# Mutating a minibinder against a Photorhabdus bacteriocin immunity protein

Our target is a bacteriocin immunity protein from Photorhabdus.

Target sequence: MIEFTQVQIDKFNKLEKDEFIEKMKNQILSEHADLVPEHESLSHRLKAAYDYLLELNFQEQNMLQSYLYLVAFNPNFQYASSIKSALESPGQKPEQQFKDCLSIAKNKMNRRR

Starting binder sequence: NEVENYSEEEVRFYAAGLGYYVPKVLKSGNKKAKKELKKVMKKLQTDDLKEYKKAVAELERIIRRYLN

A model of the two together, with the target as the first chain:
Amino acid sequence: MIEFTQVQIDKFNKLEKDEFIEKMKNQILSEHADLVPEHESLSHRLKAAYDYLLELNFQEQNMLQSYLYLVAFNPNFQYASSIKSALESPGQKPEQQFKDCLSIAKNKMNRRR
Amino acid sequence: NEVENYSEEEVRFYAAGLGYYVPKVLKSGNKKAKKELKKVMKKLQTDDLKEYKKAVAELERIIRRYLN
Repeated sequence: MIEFTQVQIDKFNKLEKDEFIEKMKNQILSEHADLVPEHESLSHRLKAAYDYLLELNFQEQNMLQSYLYLVAFNPNFQYASSIKSALESPGQKPEQQFKDCLSIAKNKMNRRR
Repeated sequence: NEVENYSEEEVRFYAAGLGYYVPKVLKSGNKKAKKELKKVMKKLQTDDLKEYKKAVAELERIIRRYLN
């Protein structure tokens, strides 16, 4: 069993975070730059959103990515504010609440052909 | 449409779920889809809940049209 110090764990988390945010920024801008307002603040917005999701204990990369795309496209944070209110509601883990939202949207969209 | 009957919390979560598909629609490279998405994303910035619900219904229709 390999044990890591808290300092080593913190460094791995920071490196992983920086790599993920840079990947997301580059991917979004390379394909969708004209839909993304305020390119100069994009890195900051993505970092702030990512830190928030980690505080809520999001762990799945596809859920993190989904949320960050929404933040990139919607600079007024309407989705983030609504998501924040619901994700912080008592009774369910925040990541599962977001997953349920995506599942509900998929099911409703398939019903409304 | 059913979206107009959602609570504010429900419609905002639905919009977030629909947003998951926005990159997938854009990946197709369809220029008409991109133009329609750009217009609806502006409408979603409203503070008026009734107008927001209309915009979400429009987003749903656009995704359904171009994702399938």

Every structure and outcome here comes from computer prediction, and none has been measured at the bench.

## The binder's third helix and the loop before it

We begin with L67T, in helix 3, which ranks about level with the starting sequence. Neither leucine nor the smaller, polar threonine yields a reliably placed binder, so the start remains our parent sequence, the best so far.

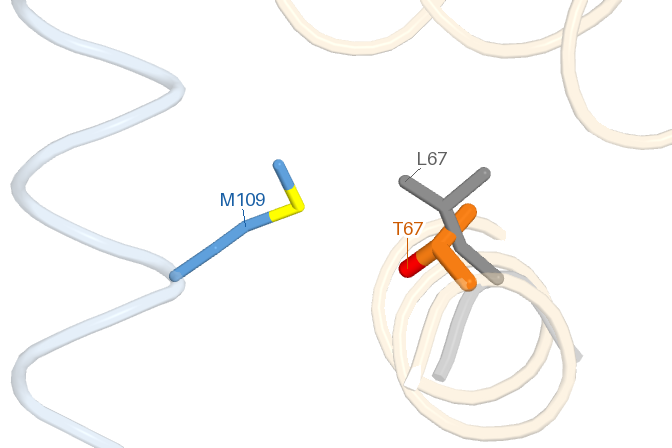
L67T beside target M109, with the old side chain in gray, the new one in orange and the target in blue. Only one of the repeated predictions is pictured each time, with dashes for its possible hydrogen bonds; a bond that most other predictions lack is treated as absent in the text.

Next comes T46P, and the ranking holds steady. Proline generally stiffens a loop like this one, but the binder's position stays uncertain, and we set the mutation aside.

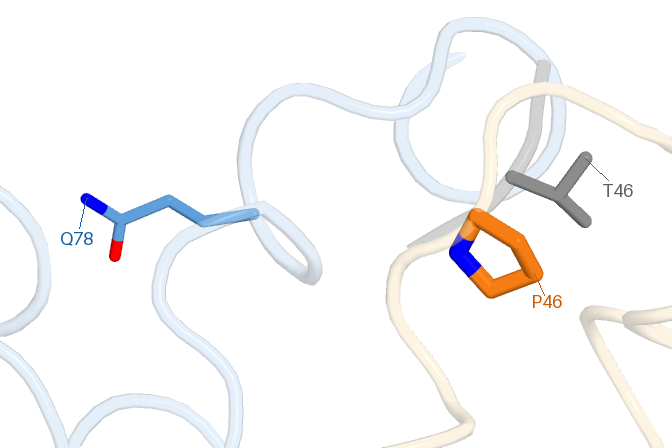
T46P, shown with target Q78.

Y52L, back in helix 3, performs much like the parent sequence in silico. The leucine that replaces the aromatic ring finds no consistent partner on the target and is not kept.

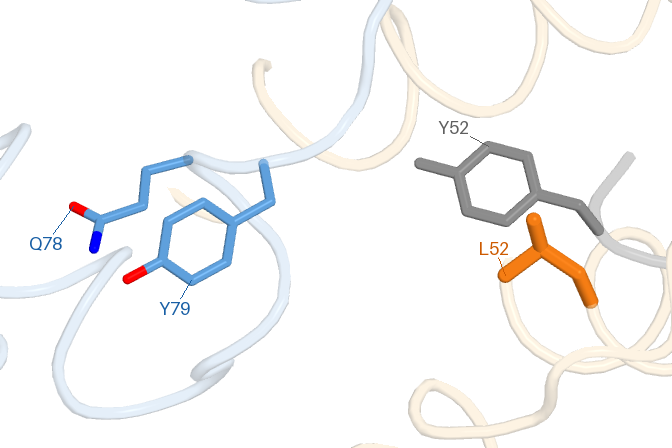
Y52L, shown with target Q78 and Y79.

## Along the binder's first helix

Now take F13Y, which outperforms the parent sequence in silico. The complex is now well defined, with the tyrosine lying against target A86, C101 and I104. Its ring plausibly suits this nonpolar patch, although no hydrogen bond appears that would explain the benefit of the added hydroxyl. This design becomes the parent sequence.

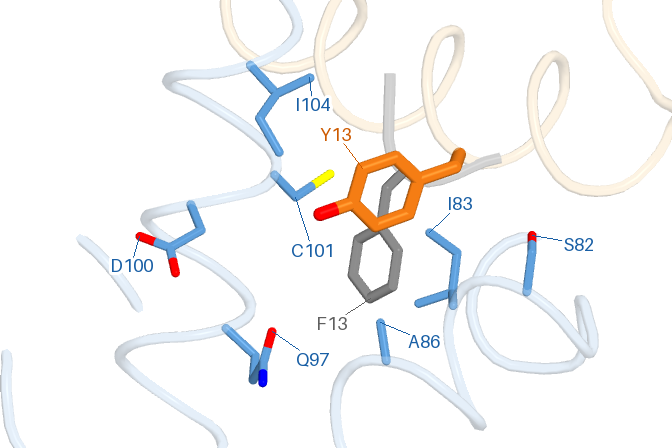
F13Y among target S82, I83, A86, Q97, D100, C101 and I104.

With Y13M+Y20W, the design ranks lower. In the parent sequence, Y13 covers its patch and Y20 rests on target S66 and L102. With a flexible chain at one site and a bulkier ring at the other, the arrangement becomes unreliable, and either mutation could be responsible.

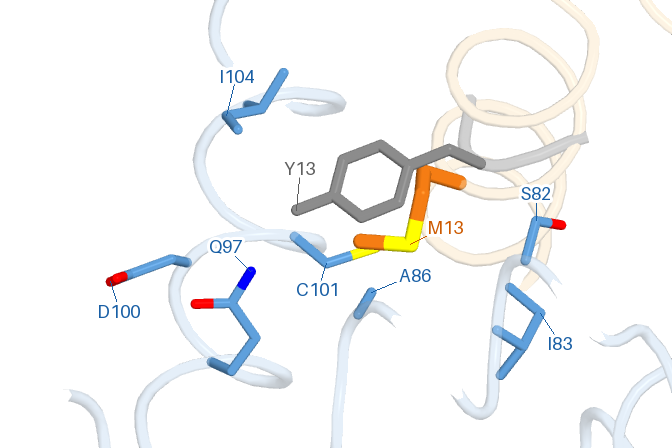
Y13M, with target residues including A86, C101 and I104.

Y13Q is expected to be a weaker binder. Glutamine forms a hydrogen bond to the backbone of target S82 but gives up the packing against A86, C101 and I104. A polar link seems a poor trade for that nonpolar coverage.

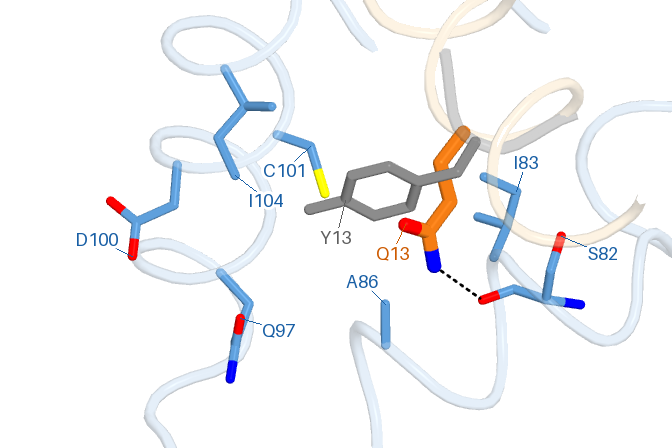
Y13Q, with target residues including S82, A86, C101 and I104.

N5L+G19E leaves the ranking essentially unchanged. Binder position 5, in a loop, has no lasting contact either way. G19 only grazes target L70, and glutamate merely brushes L70 and N74, while binder P23 loses its contact with target Y69. We keep neither mutation.

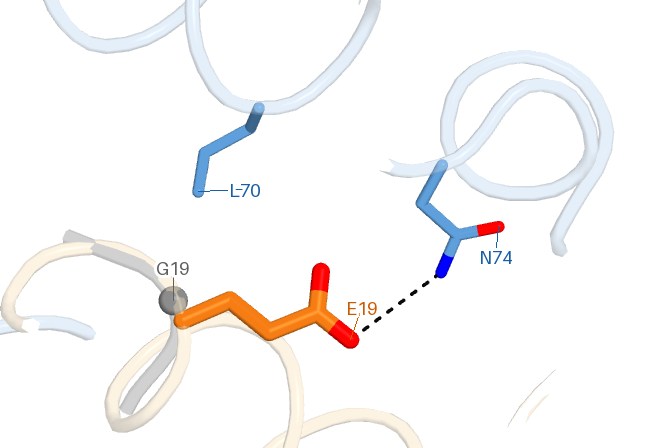
G19E beside target L70 and N74.

## The binder's second helix

Here we try K34L+M41V, which underperforms in silico. In the parent sequence, K34 forms a salt bridge with target D34, and M41 leans on target F73. Leucine has no charge to offer and valine has less reach, so either could explain why the binder can no longer be placed with confidence.

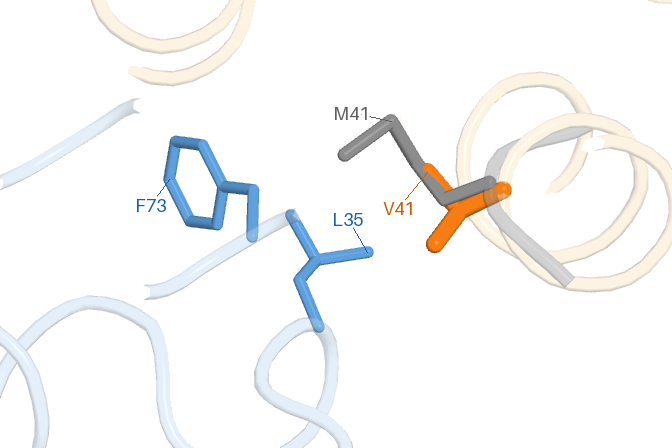
M41V beside target L35 and F73.

## The target surface around S82 and C101

E9D, early in helix 1, ranks higher. Glutamate simply rests against target S82, whereas aspartate keeps that contact and adds a hydrogen bond to S81 and a backbone hydrogen bond to S82. The charge is the same, so the shorter side chain probably fits these serines better. Although binder Y13 loses touch with target A86, we carry D9 forward.

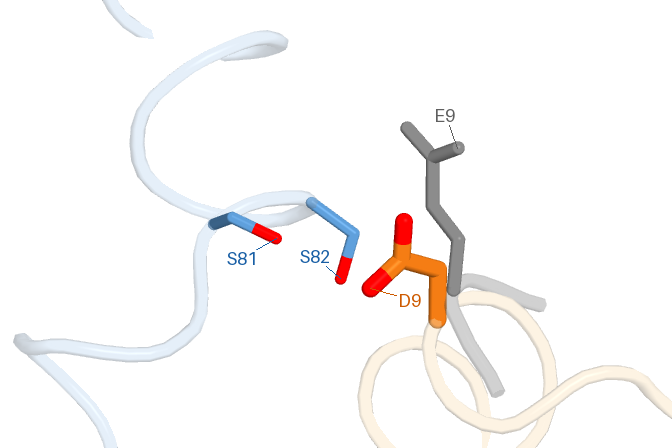
E9D beside target S81 and S82.

What about Y13M alone? It ranks far lower. Tyrosine now touches target S82, I83, C101 and I104, while methionine keeps I83 and C101, gains A86 and loses the others. Elsewhere, binder Y21 reaches target M109, but binder A16 leaves target I83. Target R112 loses both a salt bridge to binder E60 and a like-charge encounter with binder R64. A flexible hydrophobic chain apparently cannot stand in for the tyrosine.

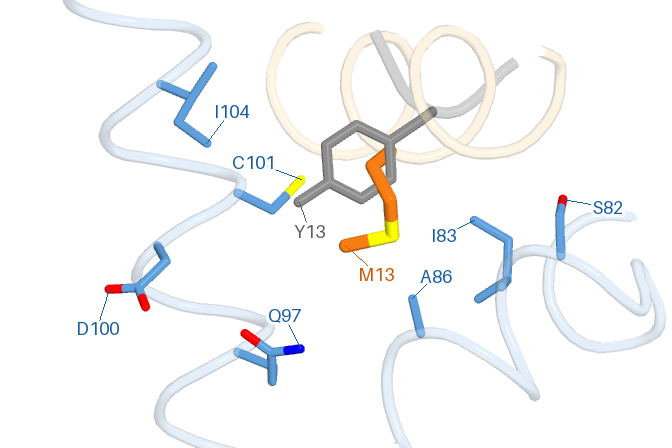
Y13M, with target residues including S82, I83, A86, C101 and I104.

## The target helices bearing F73 and M109

P23E+I63L is expected to be a stronger binder. In helix 1, P23 touches target Y69 and F73; glutamate keeps only Y69 and sits near the similarly charged target E31. In helix 3, either side chain at position 63 meets target M109. Those contacts hardly explain the gain, but binder Y21 and L67 now also reach M109, and Y13 regains target A86. Removing a helical proline may help, as may reshaping position 63. Both mutations enter the parent sequence.

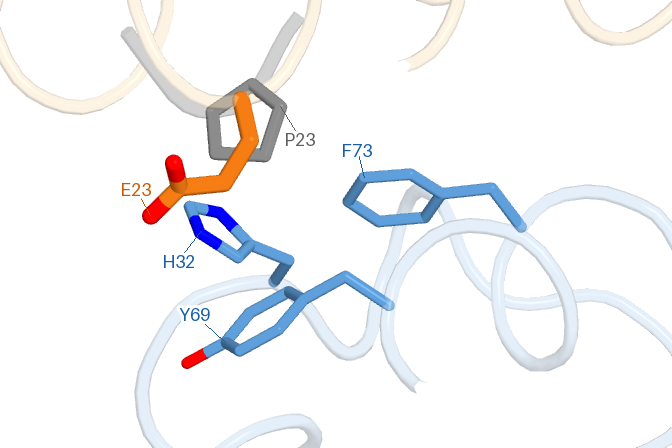
P23E beside target H32, Y69 and F73.

Then G19I+D47K outperforms that parent sequence in silico. Where glycine only skims target L70, isoleucine nestles against L70, F73 and N74, and binder Y13 meanwhile trades target A86 for S82. Loop position 47 has no regular partner before or after. Filling a largely nonpolar gap is the likelier explanation, though the pair does not isolate it. We keep both.

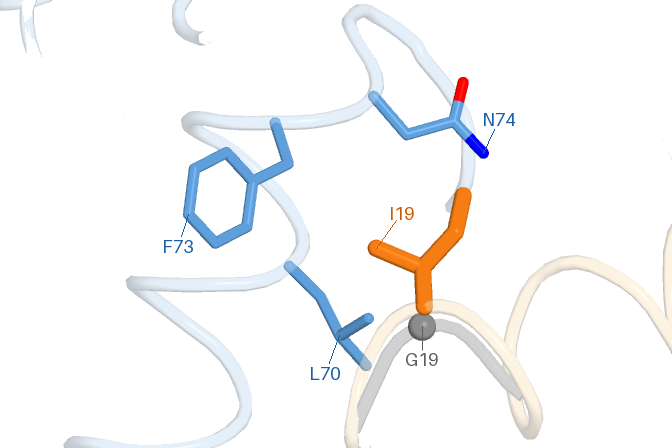
G19I beside target L70, F73 and N74.

For Y20F+R64L, we expect a weaker binder. Phenylalanine preserves the contacts with target S66 and L102. In helix 3, leucine exchanges arginine's hydrogen bond to the target M109 backbone for packing against M109 and R113. Binder E60 shifts from M109 to a salt bridge with target R112, and binder L18 loses target A105. The lost hydrogen bond may matter, but so may the missing hydroxyl.

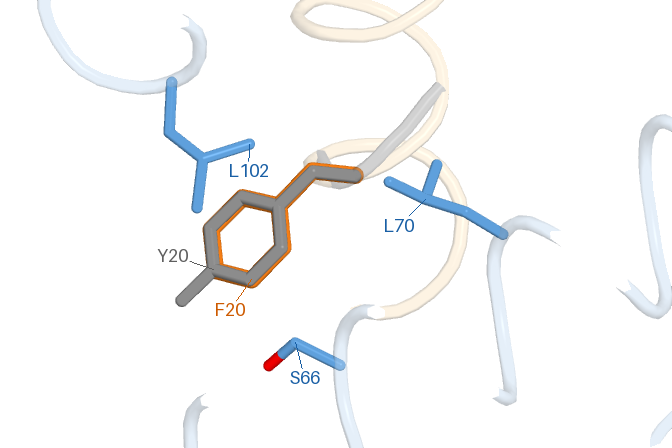
Y20F beside target S66, L70 and L102.

Y13G+G17L, both in helix 1, ranks lower. Leucine turns glycine's faint contacts with target C101, L102 and A105 into real packing and also reaches I83. G13, however, scarcely meets target A80, S82 and I83, while binder D9 and R12 lose their holds on target S82 and A80, respectively. The leucine may only partly make up for the missing ring.

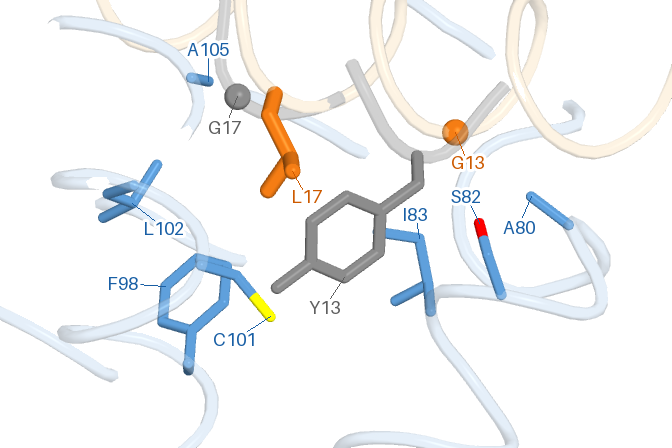
Y13G+G17L among target A80, S82, I83, F98, C101, L102 and A105.

Further along that helix, Y21E underperforms by a wide margin in silico. Tyrosine donates a hydrogen bond to the backbone of target L102 and lies against L102, K106 and M109; glutamate retains only M109. Binder Y13, A16 and L18 also lose contacts, and binder K24 comes close to the likewise positive target K106. An acid might look attractive near that lysine, but the site seems to need the ring and its hydroxyl more.

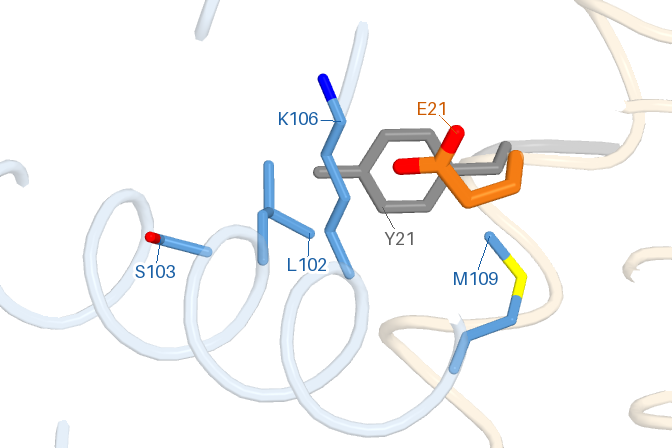
Y21E beside target L102, S103, K106 and M109.

Q45E+L63W is expected to be a much weaker binder. In the parent sequence, Q45 in helix 2 meets target P37, and L63 meets target M109. With the mutations, no dependable arrangement emerges. Tryptophan may be too bulky or the new charge unwelcome, and we cannot separate the two.

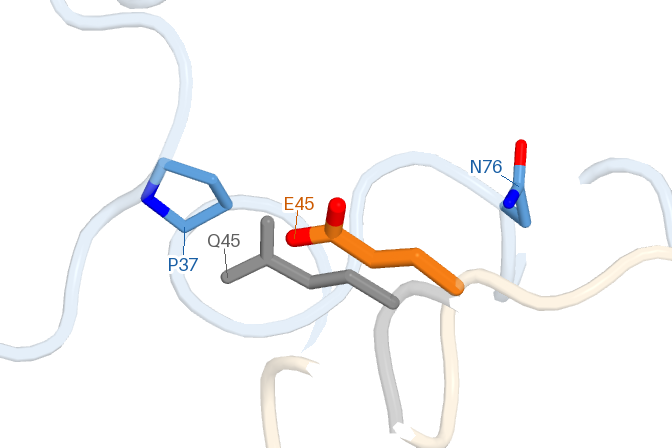
Q45E beside target P37 and N76.

## The whole interface

The best design is E9D+F13Y+G19I+P23E+D47K+I63L. It ranks far higher than the start and has a confidently predicted interface.

Final binder sequence: NEVENYSEDEVRYYAAGLIYYVEKVLKSGNKKAKKELKKVMKKLQTKDLKEYKKAVAELERILRRYLN

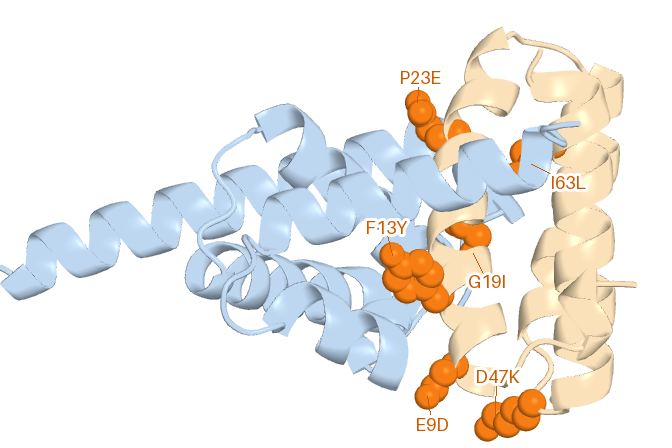
The final complex, with the target in pale blue, the binder in pale orange and side chains that differ from the start as orange spheres.

So what does this target want? The predictions favor a binder whose first helix carries most of the interface. The clearest preferences, each isolated by a single mutation, are a short aspartate at 9 for target S81 and S82, tyrosine at 13 over target I83, C101 and I104, and tyrosine at 21 to both cover and hydrogen bond to target L102.

With less certainty, since these positions change in pairs, they favor a branched hydrophobic residue at 19 against target L70 and F73, tyrosine at 20, and glutamate over proline at 23. In helix 2, the favored design keeps lysine at 34 opposite target D34, a long nonpolar methionine at 41 and a neutral glutamine at 45. In helix 3, it gathers L63, L67 and the hydrogen-bonding R64 around target M109.

The predictions argue most directly against methionine or glutamine at 13 and glutamate at 21. They also disfavor removing the charge at 34 while shortening 41, and adding charge at 45 while enlarging 63.